Engineer: The target is a FimD/PapC C-terminal domain-containing protein from an unclassified Lysobacter.

Target sequence, possibly a single domain: MRFSIQKIRAAVLILHDAAGQALPVGTRVHGPGGTDAVVGYDGEVYLESLQDHNDLRIDTPAGACRVRFDYPAHAQGIARIGPLSCAAQVSP

Starting nanobody, numbered sequentially like the target: QVQLVESGGGLVQPGRSLRLSCAASGYTITYNYMAWYRQAPGKQRELVASIYSSGSANYADSVKGRFTISRDNGKNTVYLQMNSLKPEDTAVYYCNVNESGYWGQGTQVTVSS

In silico complex, binder last:
Amino acid sequence: MRFSIQKIRAAVLILHDAAGQALPVGTRVHGPGGTDAVVGYDGEVYLESLQDHNDLRIDTPAGACRVRFDYPAHAQGIARIGPLSCAAQVSP
Amino acid sequence: QVQLVESGGGLVQPGRSLRLSCAASGYTITYNYMAWYRQAPGKQRELVASIYSSGSANYADSVKGRFTISRDNGKNTVYLQMNSLKPEDTAVYYCNVNESGYWGQGTQVTVSS
Repeated sequence: MRFSIQKIRAAVLILHDAAGQALPVGTRVHGPGGTDAVVGYDGEVYLESLQDHNDLRIDTPAGACRVRFDYPAHAQGIARIGPLSCAAQVSP
Repeated sequence: QVQLVESGGGLVQPGRSLRLSCAASGYTITYNYMAWYRQAPGKQRELVASIYSSGSANYADSVKGRFTISRDNGKNTVYLQMNSLKPEDTAVYYCNVNESGYWGQGTQVTVSS
């Protein structure tokens, strides 16, 4: 009988808009594998199953934006990543 | 508010080098994906190079082997070293955070005899 212990790549992201303000409570984050997460207080959102390189879409009241970030190579437990700038696109 | 100020552009002869700088304020670049784009007259803006916080970088095929993106988190600055410049590299160069919709003025690079 073999046991595999899968290392969980979990983090709290700190998400800000272009003005440096925390994204609103309730902001939807499209997580890995199609699992949605919701921004809580102080722009913080918890995610699991993160990759070495991550590219997530976030639906803010001002529009969609993206954050691209690395999972820290030497993380112990739950990483804290940010602040990440997620500025909604302005159409031409 | 996030501000990104590009500098280091100029008029140079083919085969010469330039180093562009992108100084950030209002946010720290440490965790953020950073990129250089360029836009030539009459063309759409195109990705030139990008870099993750780890230092992992990607390049457009047209600049591979000639351009190098780097970051200095302590100075809150991203660089683009451009070697072996060609007339085709003539454009306004912009830096950007996380593919945001906000763009600065950019810095003009002109490669001409």

Analyst: All structures and binding effects here are computed, and would need confirming by experiment.

Engineer: What does p.Tyr33Asp do in the binder's CDR1?

Analyst: It is predicted to be damaging. Tyr33 lies against the target's Arg68 and hydrogen-bonds to it, including backbone to backbone. Aspartate could in principle pair with arginine, but no reliable complex emerges, perhaps because the ring's broad surface is gone.

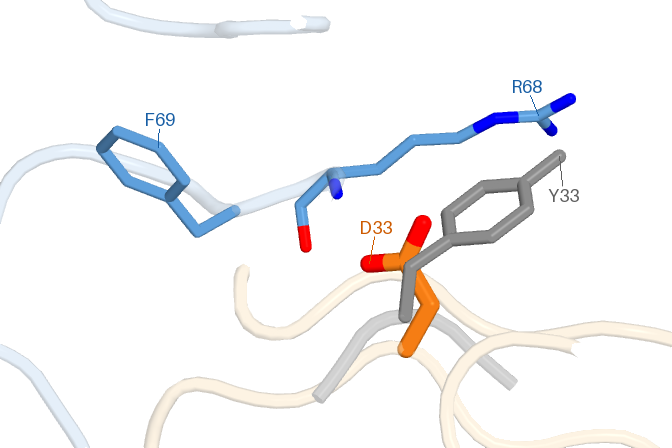
The p.Tyr33Asp mutation near Arg68 and Phe69, with the old side chain gray, the new one orange and target residues blue. In every panel, a dashed line is a polar contact in that particular model; only those that persist from model to model count as bonds in the text.

Engineer: And the longer acid, p.Tyr33Glu?

Analyst: The predicted effect is negative too. The binder's placement is again uncertain, so extra reach does not appear to replace the ring's contact with the target's Arg68.

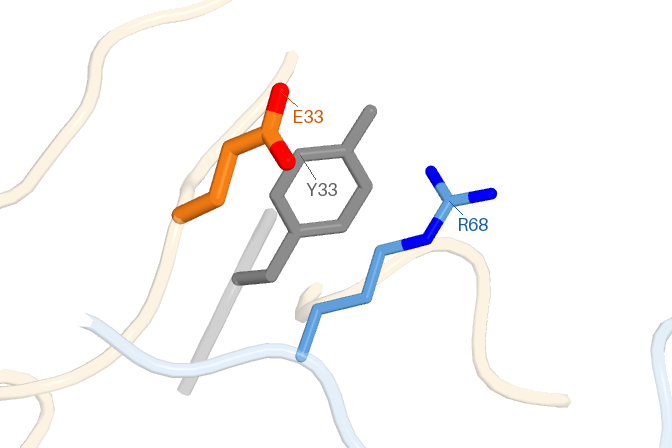
The p.Tyr33Glu mutation beside the target's Arg68.

Engineer: What about p.Tyr52Arg in CDR2?

Analyst: That variant is expected to be a weaker binder. Tyr52 covers the target's His53, Arg68, Phe69 and Asp70, while arginine yields no dependable pose. A flexible, positive side chain may fit poorly so close to Arg68.

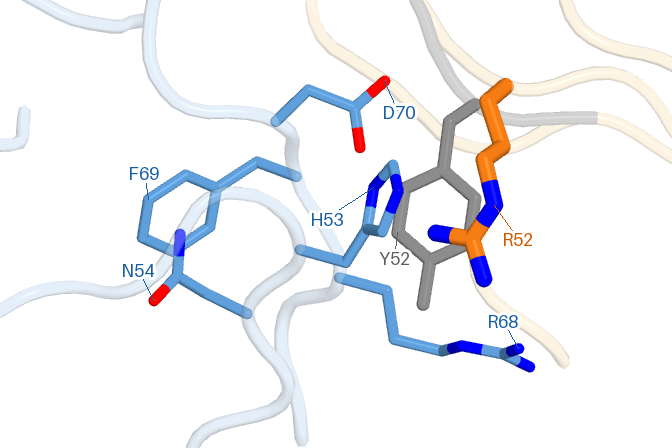
The p.Tyr52Arg mutation with target residues His53, Arg68, Phe69 and Asp70.

Engineer: Next door, p.Ser53Tyr?

Analyst: It is predicted to be tolerated, with no real change. Serine and tyrosine both only graze the target's Asp70. The starting sequence remains the working design.

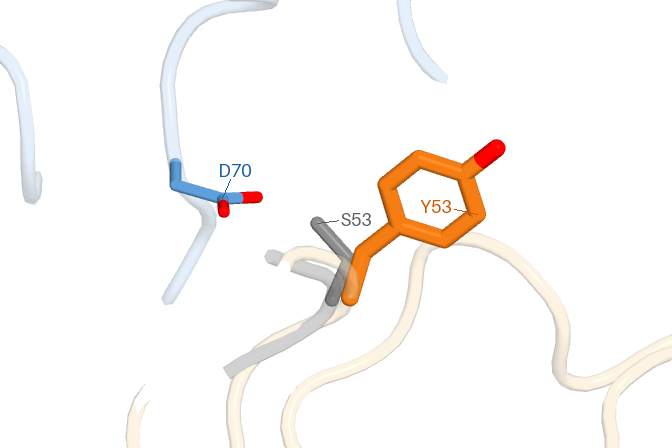
The p.Ser53Tyr mutation near the target's Asp70.

Engineer: How does p.Tyr33Trp/p.Ser56Thr fare?

Analyst: The pair is predicted to be advantageous and becomes the working design. Trp33 keeps the backbone bond and packing with the target's Arg68, though tyrosine's other hydrogen bond goes. In CDR2, Thr56 rests against the target's His53, which serine hardly reached. The binder's Tyr102 loses contact with Ala87. Added nonpolar surface may help, but neither mutation can take the credit alone.

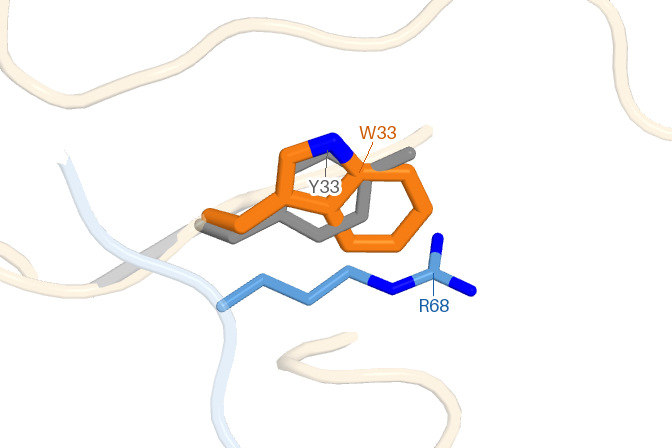
The p.Tyr33Trp mutation beside the target's Arg68.

Engineer: Then p.Asn32His/p.Gly101Tyr, in CDR1 and CDR3?

Analyst: The predicted effect is strongly negative. Asn32 bonds to the backbone of the target's Ser85 and touches Leu84, while Gly101 skims Ala87, Ala88 and Gln89. The variant has no trustworthy pose, and either larger side chain could be responsible.

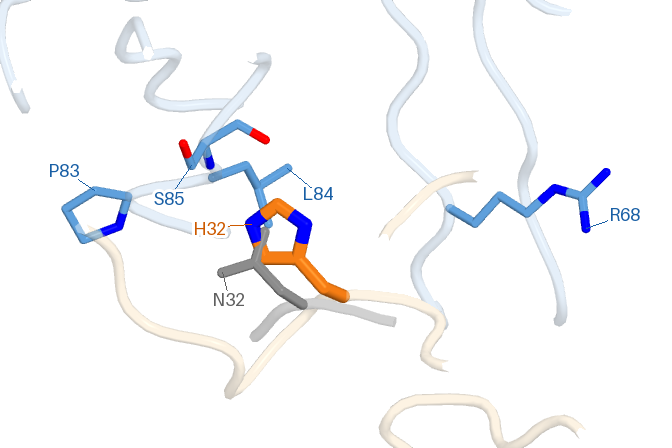
The p.Asn32His mutation with target residues Pro83, Leu84 and Ser85.

Engineer: What happens with p.Tyr52Trp?

Analyst: A much stronger binder is expected, and this is now the working design. Tryptophan retains tyrosine's contacts with the target's His53, Arg68, Phe69 and Asp70, and adds Asn54. Its larger ring system probably covers this patch more completely.

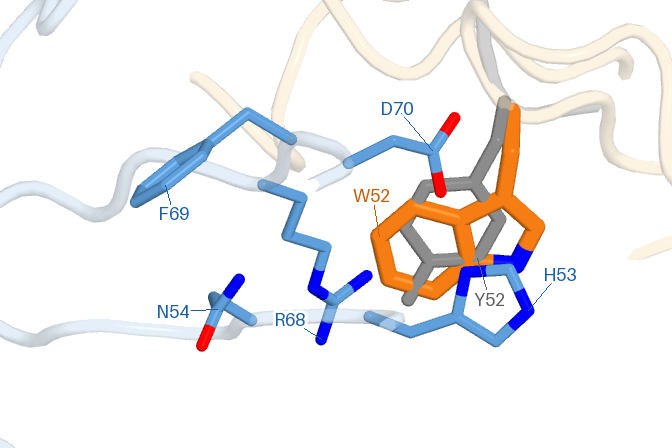
The p.Tyr52Trp mutation with target residues His53, Asn54, Arg68, Phe69 and Asp70.

Engineer: On that background, p.Trp33Glu?

Analyst: It is predicted to be severely damaging. Trp33 packs along the target's Arg68, whereas glutamate leaves the binding mode unresolved. As with the earlier acids, opposite charge seems a poor substitute for an aromatic face.

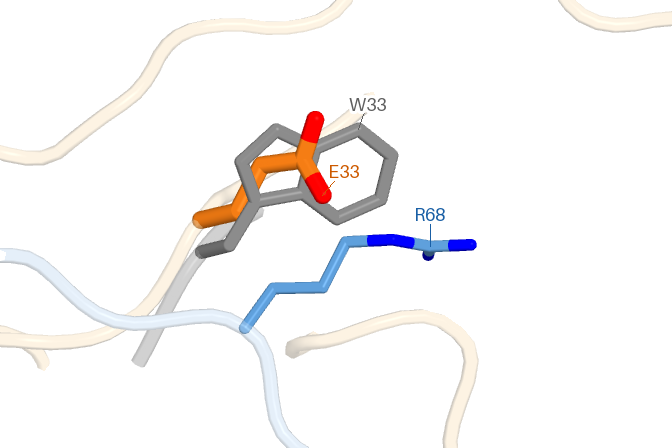
The p.Trp33Glu mutation beside the target's Arg68.

Engineer: And p.Ser54Arg in CDR2?

Analyst: The predicted effect is neutral, so Ser54 stays. Arginine keeps the backbone hydrogen bond to the target's Asp70 and trades serine's side-chain bond for packing on Asp70 and Ala73. Those changes may cancel, and no salt bridge appears.

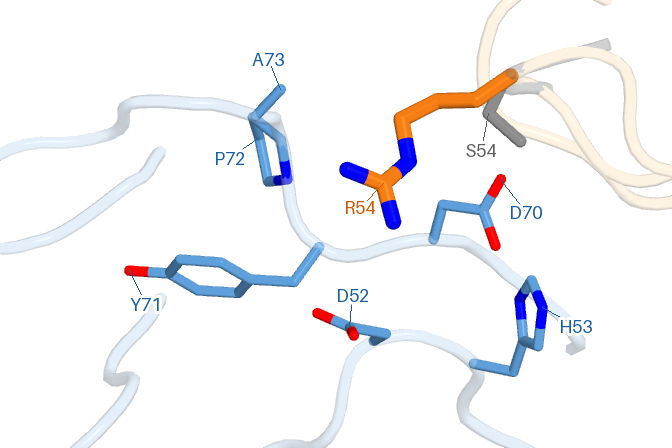
The p.Ser54Arg mutation near the target's Asp70 and Ala73.

Engineer: How about p.Val97Tyr in CDR3?

Analyst: This is expected to be a far weaker binder. Tyrosine keeps valine's contact with the target's Ser85 and adds a hydrogen bond, while the binder's Tyr31 and Ser53 gain contacts with Asp70. But Asn32 loses its hold on the target's Pro83, Leu84 and Ser85, suggesting that the bulky ring displaces something more valuable.

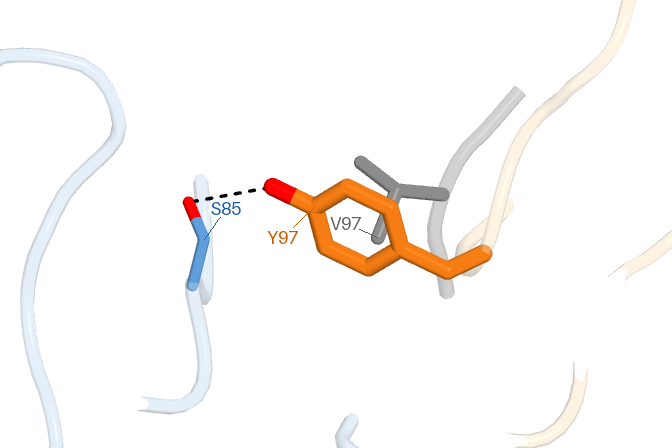
The p.Val97Tyr mutation beside the target's Ser85.

Engineer: What comes of p.Tyr27Thr/p.Trp52His?

Analyst: Together they are predicted to be very damaging. In CDR1, Thr27 gives up tyrosine's contact with the target's Ser85 and only brushes Pro83. His52 retains just His53 from tryptophan's patch, and the binder's Ser54 loses a bond to Asp70. New contacts from its Thr28 and Trp33 apparently cannot compensate, though the two mutations' shares are unknown.

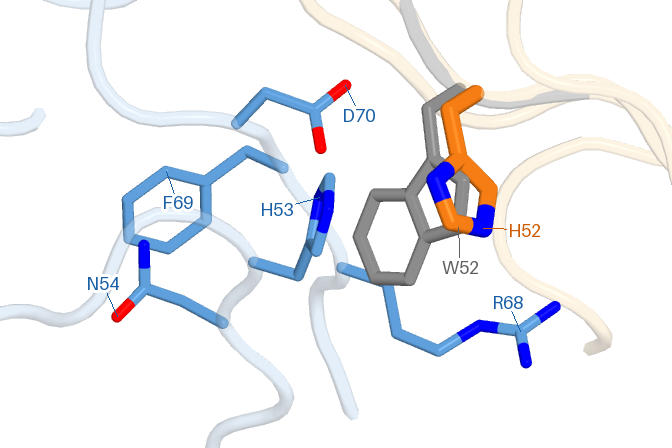
The p.Trp52His mutation with target residues His53, Asn54, Arg68, Phe69 and Asp70.

Engineer: What about p.Tyr31Arg in CDR1?

Analyst: Its predicted effect is sharply negative. Tyr31 lies over the target's Ile81 and Gly82, but arginine keeps only Gly82, and the binder's Ser100 leaves Ala87. This nonpolar stretch probably suits a ring better than a charge.

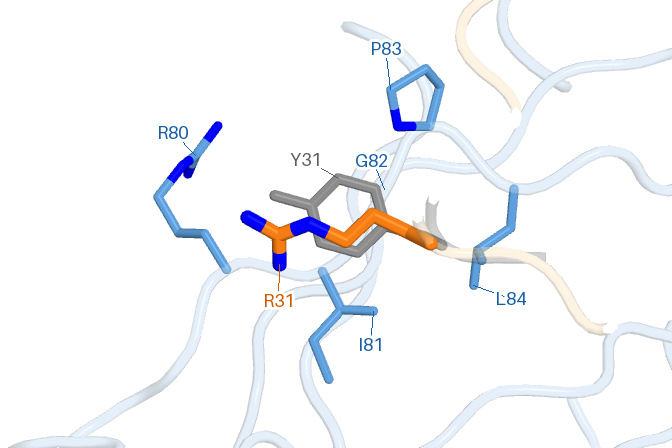
The p.Tyr31Arg mutation near the target's Ile81 and Gly82.

Engineer: And p.Asn32Thr?

Analyst: Much weaker binding is expected. Asparagine's amide bonds to the target's backbone at Pro83 and Ser85, and the shorter, branched threonine makes neither bond. The binder's Tyr31 and Ser53 gain contacts with Asp70, but Tyr31 leaves Gly82, Ser54 loses a bond to Asp70, and Val97 leaves Ser85. The amide seems to hold the surrounding interface in place.

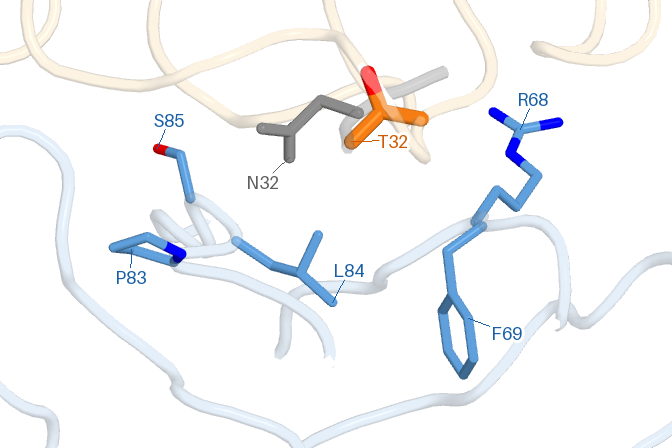
The p.Asn32Thr mutation with target residues Pro83, Leu84 and Ser85.

Engineer: What does p.Tyr27His do?

Analyst: The predicted effect is positive, and it joins the working design. Tyrosine packs only against the target's Ser85, while histidine spans Pro83, Leu84 and Ser85. The binder's Thr28 and Tyr31 also reach Pro83, so the smaller ring may let CDR1 settle closer.

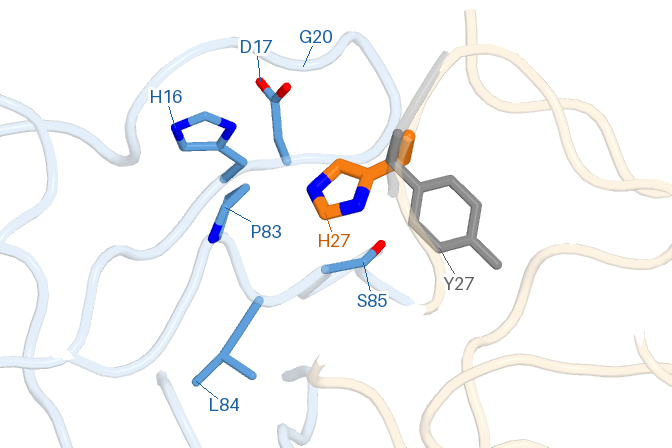
The p.Tyr27His mutation with target residues Pro83, Leu84 and Ser85.

Engineer: How does p.Asn32Ser/p.Glu99Asn compare?

Analyst: It is predicted to be heavily damaging. Ser32 loses both bonds to the target's backbone, and Asn99 in CDR3 still touches the target's Arg68 but lacks glutamate's salt bridge. CDR1 exchanges contacts at Gly82 and Pro83 for others at Asp70, Pro72 and Ser85. Either mutation could account for the drop.

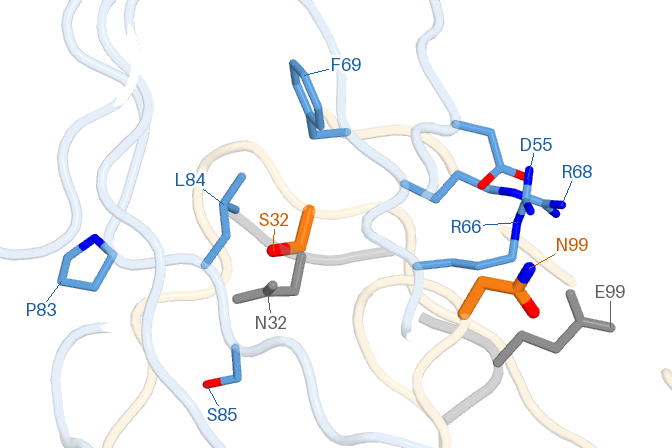
The p.Asn32Ser/p.Glu99Asn mutations with target residues Arg68, Pro83, Leu84 and Ser85.

Engineer: And p.Thr56Glu?

Analyst: It is predicted to be tolerated, without a gain, so Thr56 stays. In this background threonine hardly meets the target's His53, whereas glutamate packs and hydrogen-bonds there. The cost of shedding water from a charged group may offset that bond.

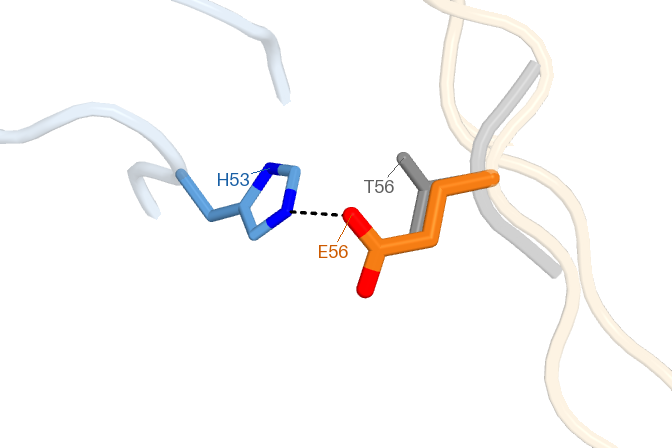
The p.Thr56Glu mutation beside the target's His53.

Engineer: What about p.His27Asn/p.Ser53Tyr?

Analyst: A far weaker binder is expected. Asn27 abandons the target's Pro83 to Ser85 stretch, and the binder's Asn32 loses its bond to Pro83. Ser53 by now bonds to the target's Asp70 through both backbone and side chain, and tyrosine keeps only the former. Its earlier neutrality may therefore no longer apply, so I cannot blame Asn27 alone.

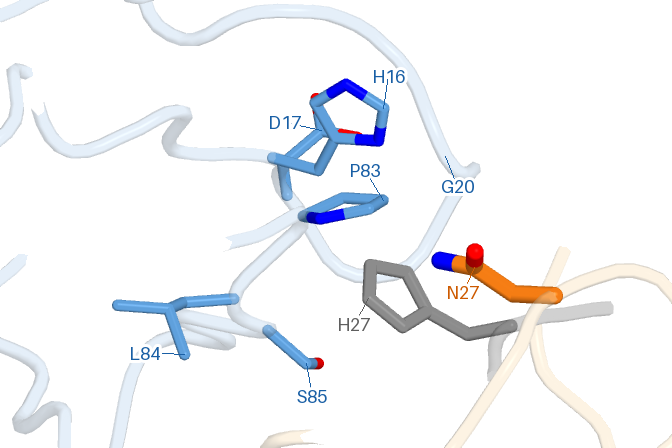
The p.His27Asn mutation with target residues Gly20, Pro83, Leu84 and Ser85.

Engineer: How does p.Ser100Thr fare in CDR3?

Analyst: Its predicted effect is strongly negative. Threonine adds just a methyl group, and both residues touch the target's Ala87, so the contacts do not explain this result.

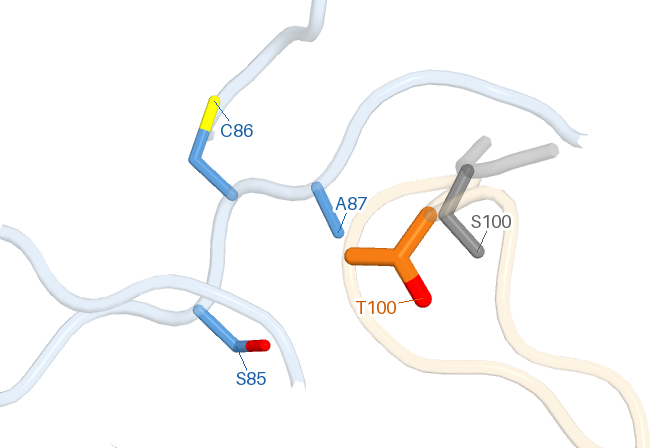
The p.Ser100Thr mutation beside the target's Ala87.

Engineer: And p.Asn32Ser by itself?

Analyst: It is predicted to be highly damaging even with Glu99 intact. Serine seems too short to bond to the target's backbone at Pro83 and Ser85, and the binder's His27, Thr28 and Tyr31 all lose Pro83. This could suffice to explain the earlier double mutation, leaving the value of Glu99's salt bridge unsettled.

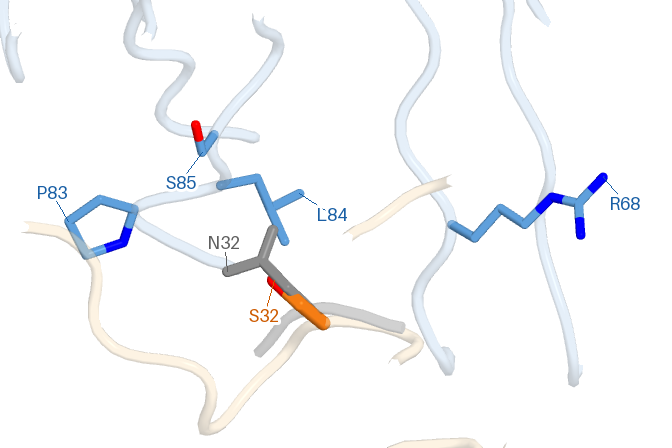
The p.Asn32Ser mutation with target residues Pro83, Leu84 and Ser85.

Engineer: Which design comes out best overall?

Analyst: The one carrying p.Tyr27His/p.Tyr33Trp/p.Tyr52Trp/p.Ser56Thr. It has a confidently modelled interface and is expected to be a much stronger binder than the start.

Its sequence is: QVQLVESGGGLVQPGRSLRLSCAASGHTITYNWMAWYRQAPGKQRELVASIWSSGTANYADSVKGRFTISRDNGKNTVYLQMNSLKPEDTAVYYCNVNESGYWGQGTQVTVSS

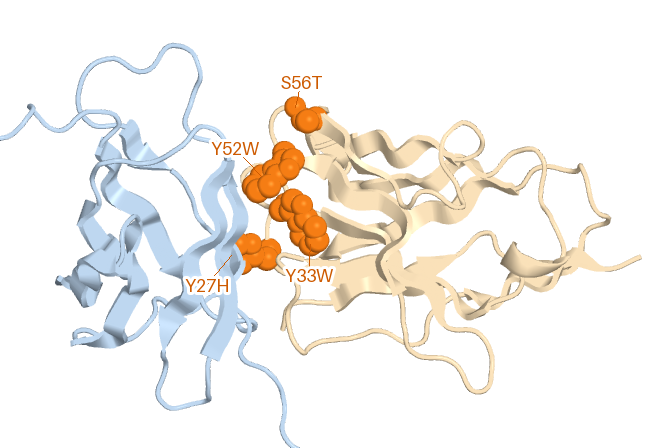
The final complex, with the target pale blue, the binder pale orange and the side chains changed from the start as orange spheres.

Engineer: So what does this target want from a binder?

Analyst: The predictions favor aromatic surface around the target's Arg68, with binder Trp33 along that side chain and Trp52 spanning His53, Asn54 and Arg68 to Asp70. Along the target's Gly82 to Ser85, they favor the binder's compact His27 ring, aromatic Tyr31 and especially the Asn32 amide, which bonds to the backbone.

In the model, the binder's Asn98 also bonds to the backbone at Arg68 and Ser85, Glu99 pairs with Arg68, Ser53 and Ser54 bond to Asp70, and framework Val2 meets Ala18. None of these is shown to be essential, and positions 54 and 56 each accept a charged replacement.

The predictions argue against acids at binder position 33, arginine at 31 or 52, small hydroxyl side chains at 32, and enlarging Val97 to tyrosine or Ser100 to threonine. They favor added contact where it leaves the existing bonds to the target's backbone intact.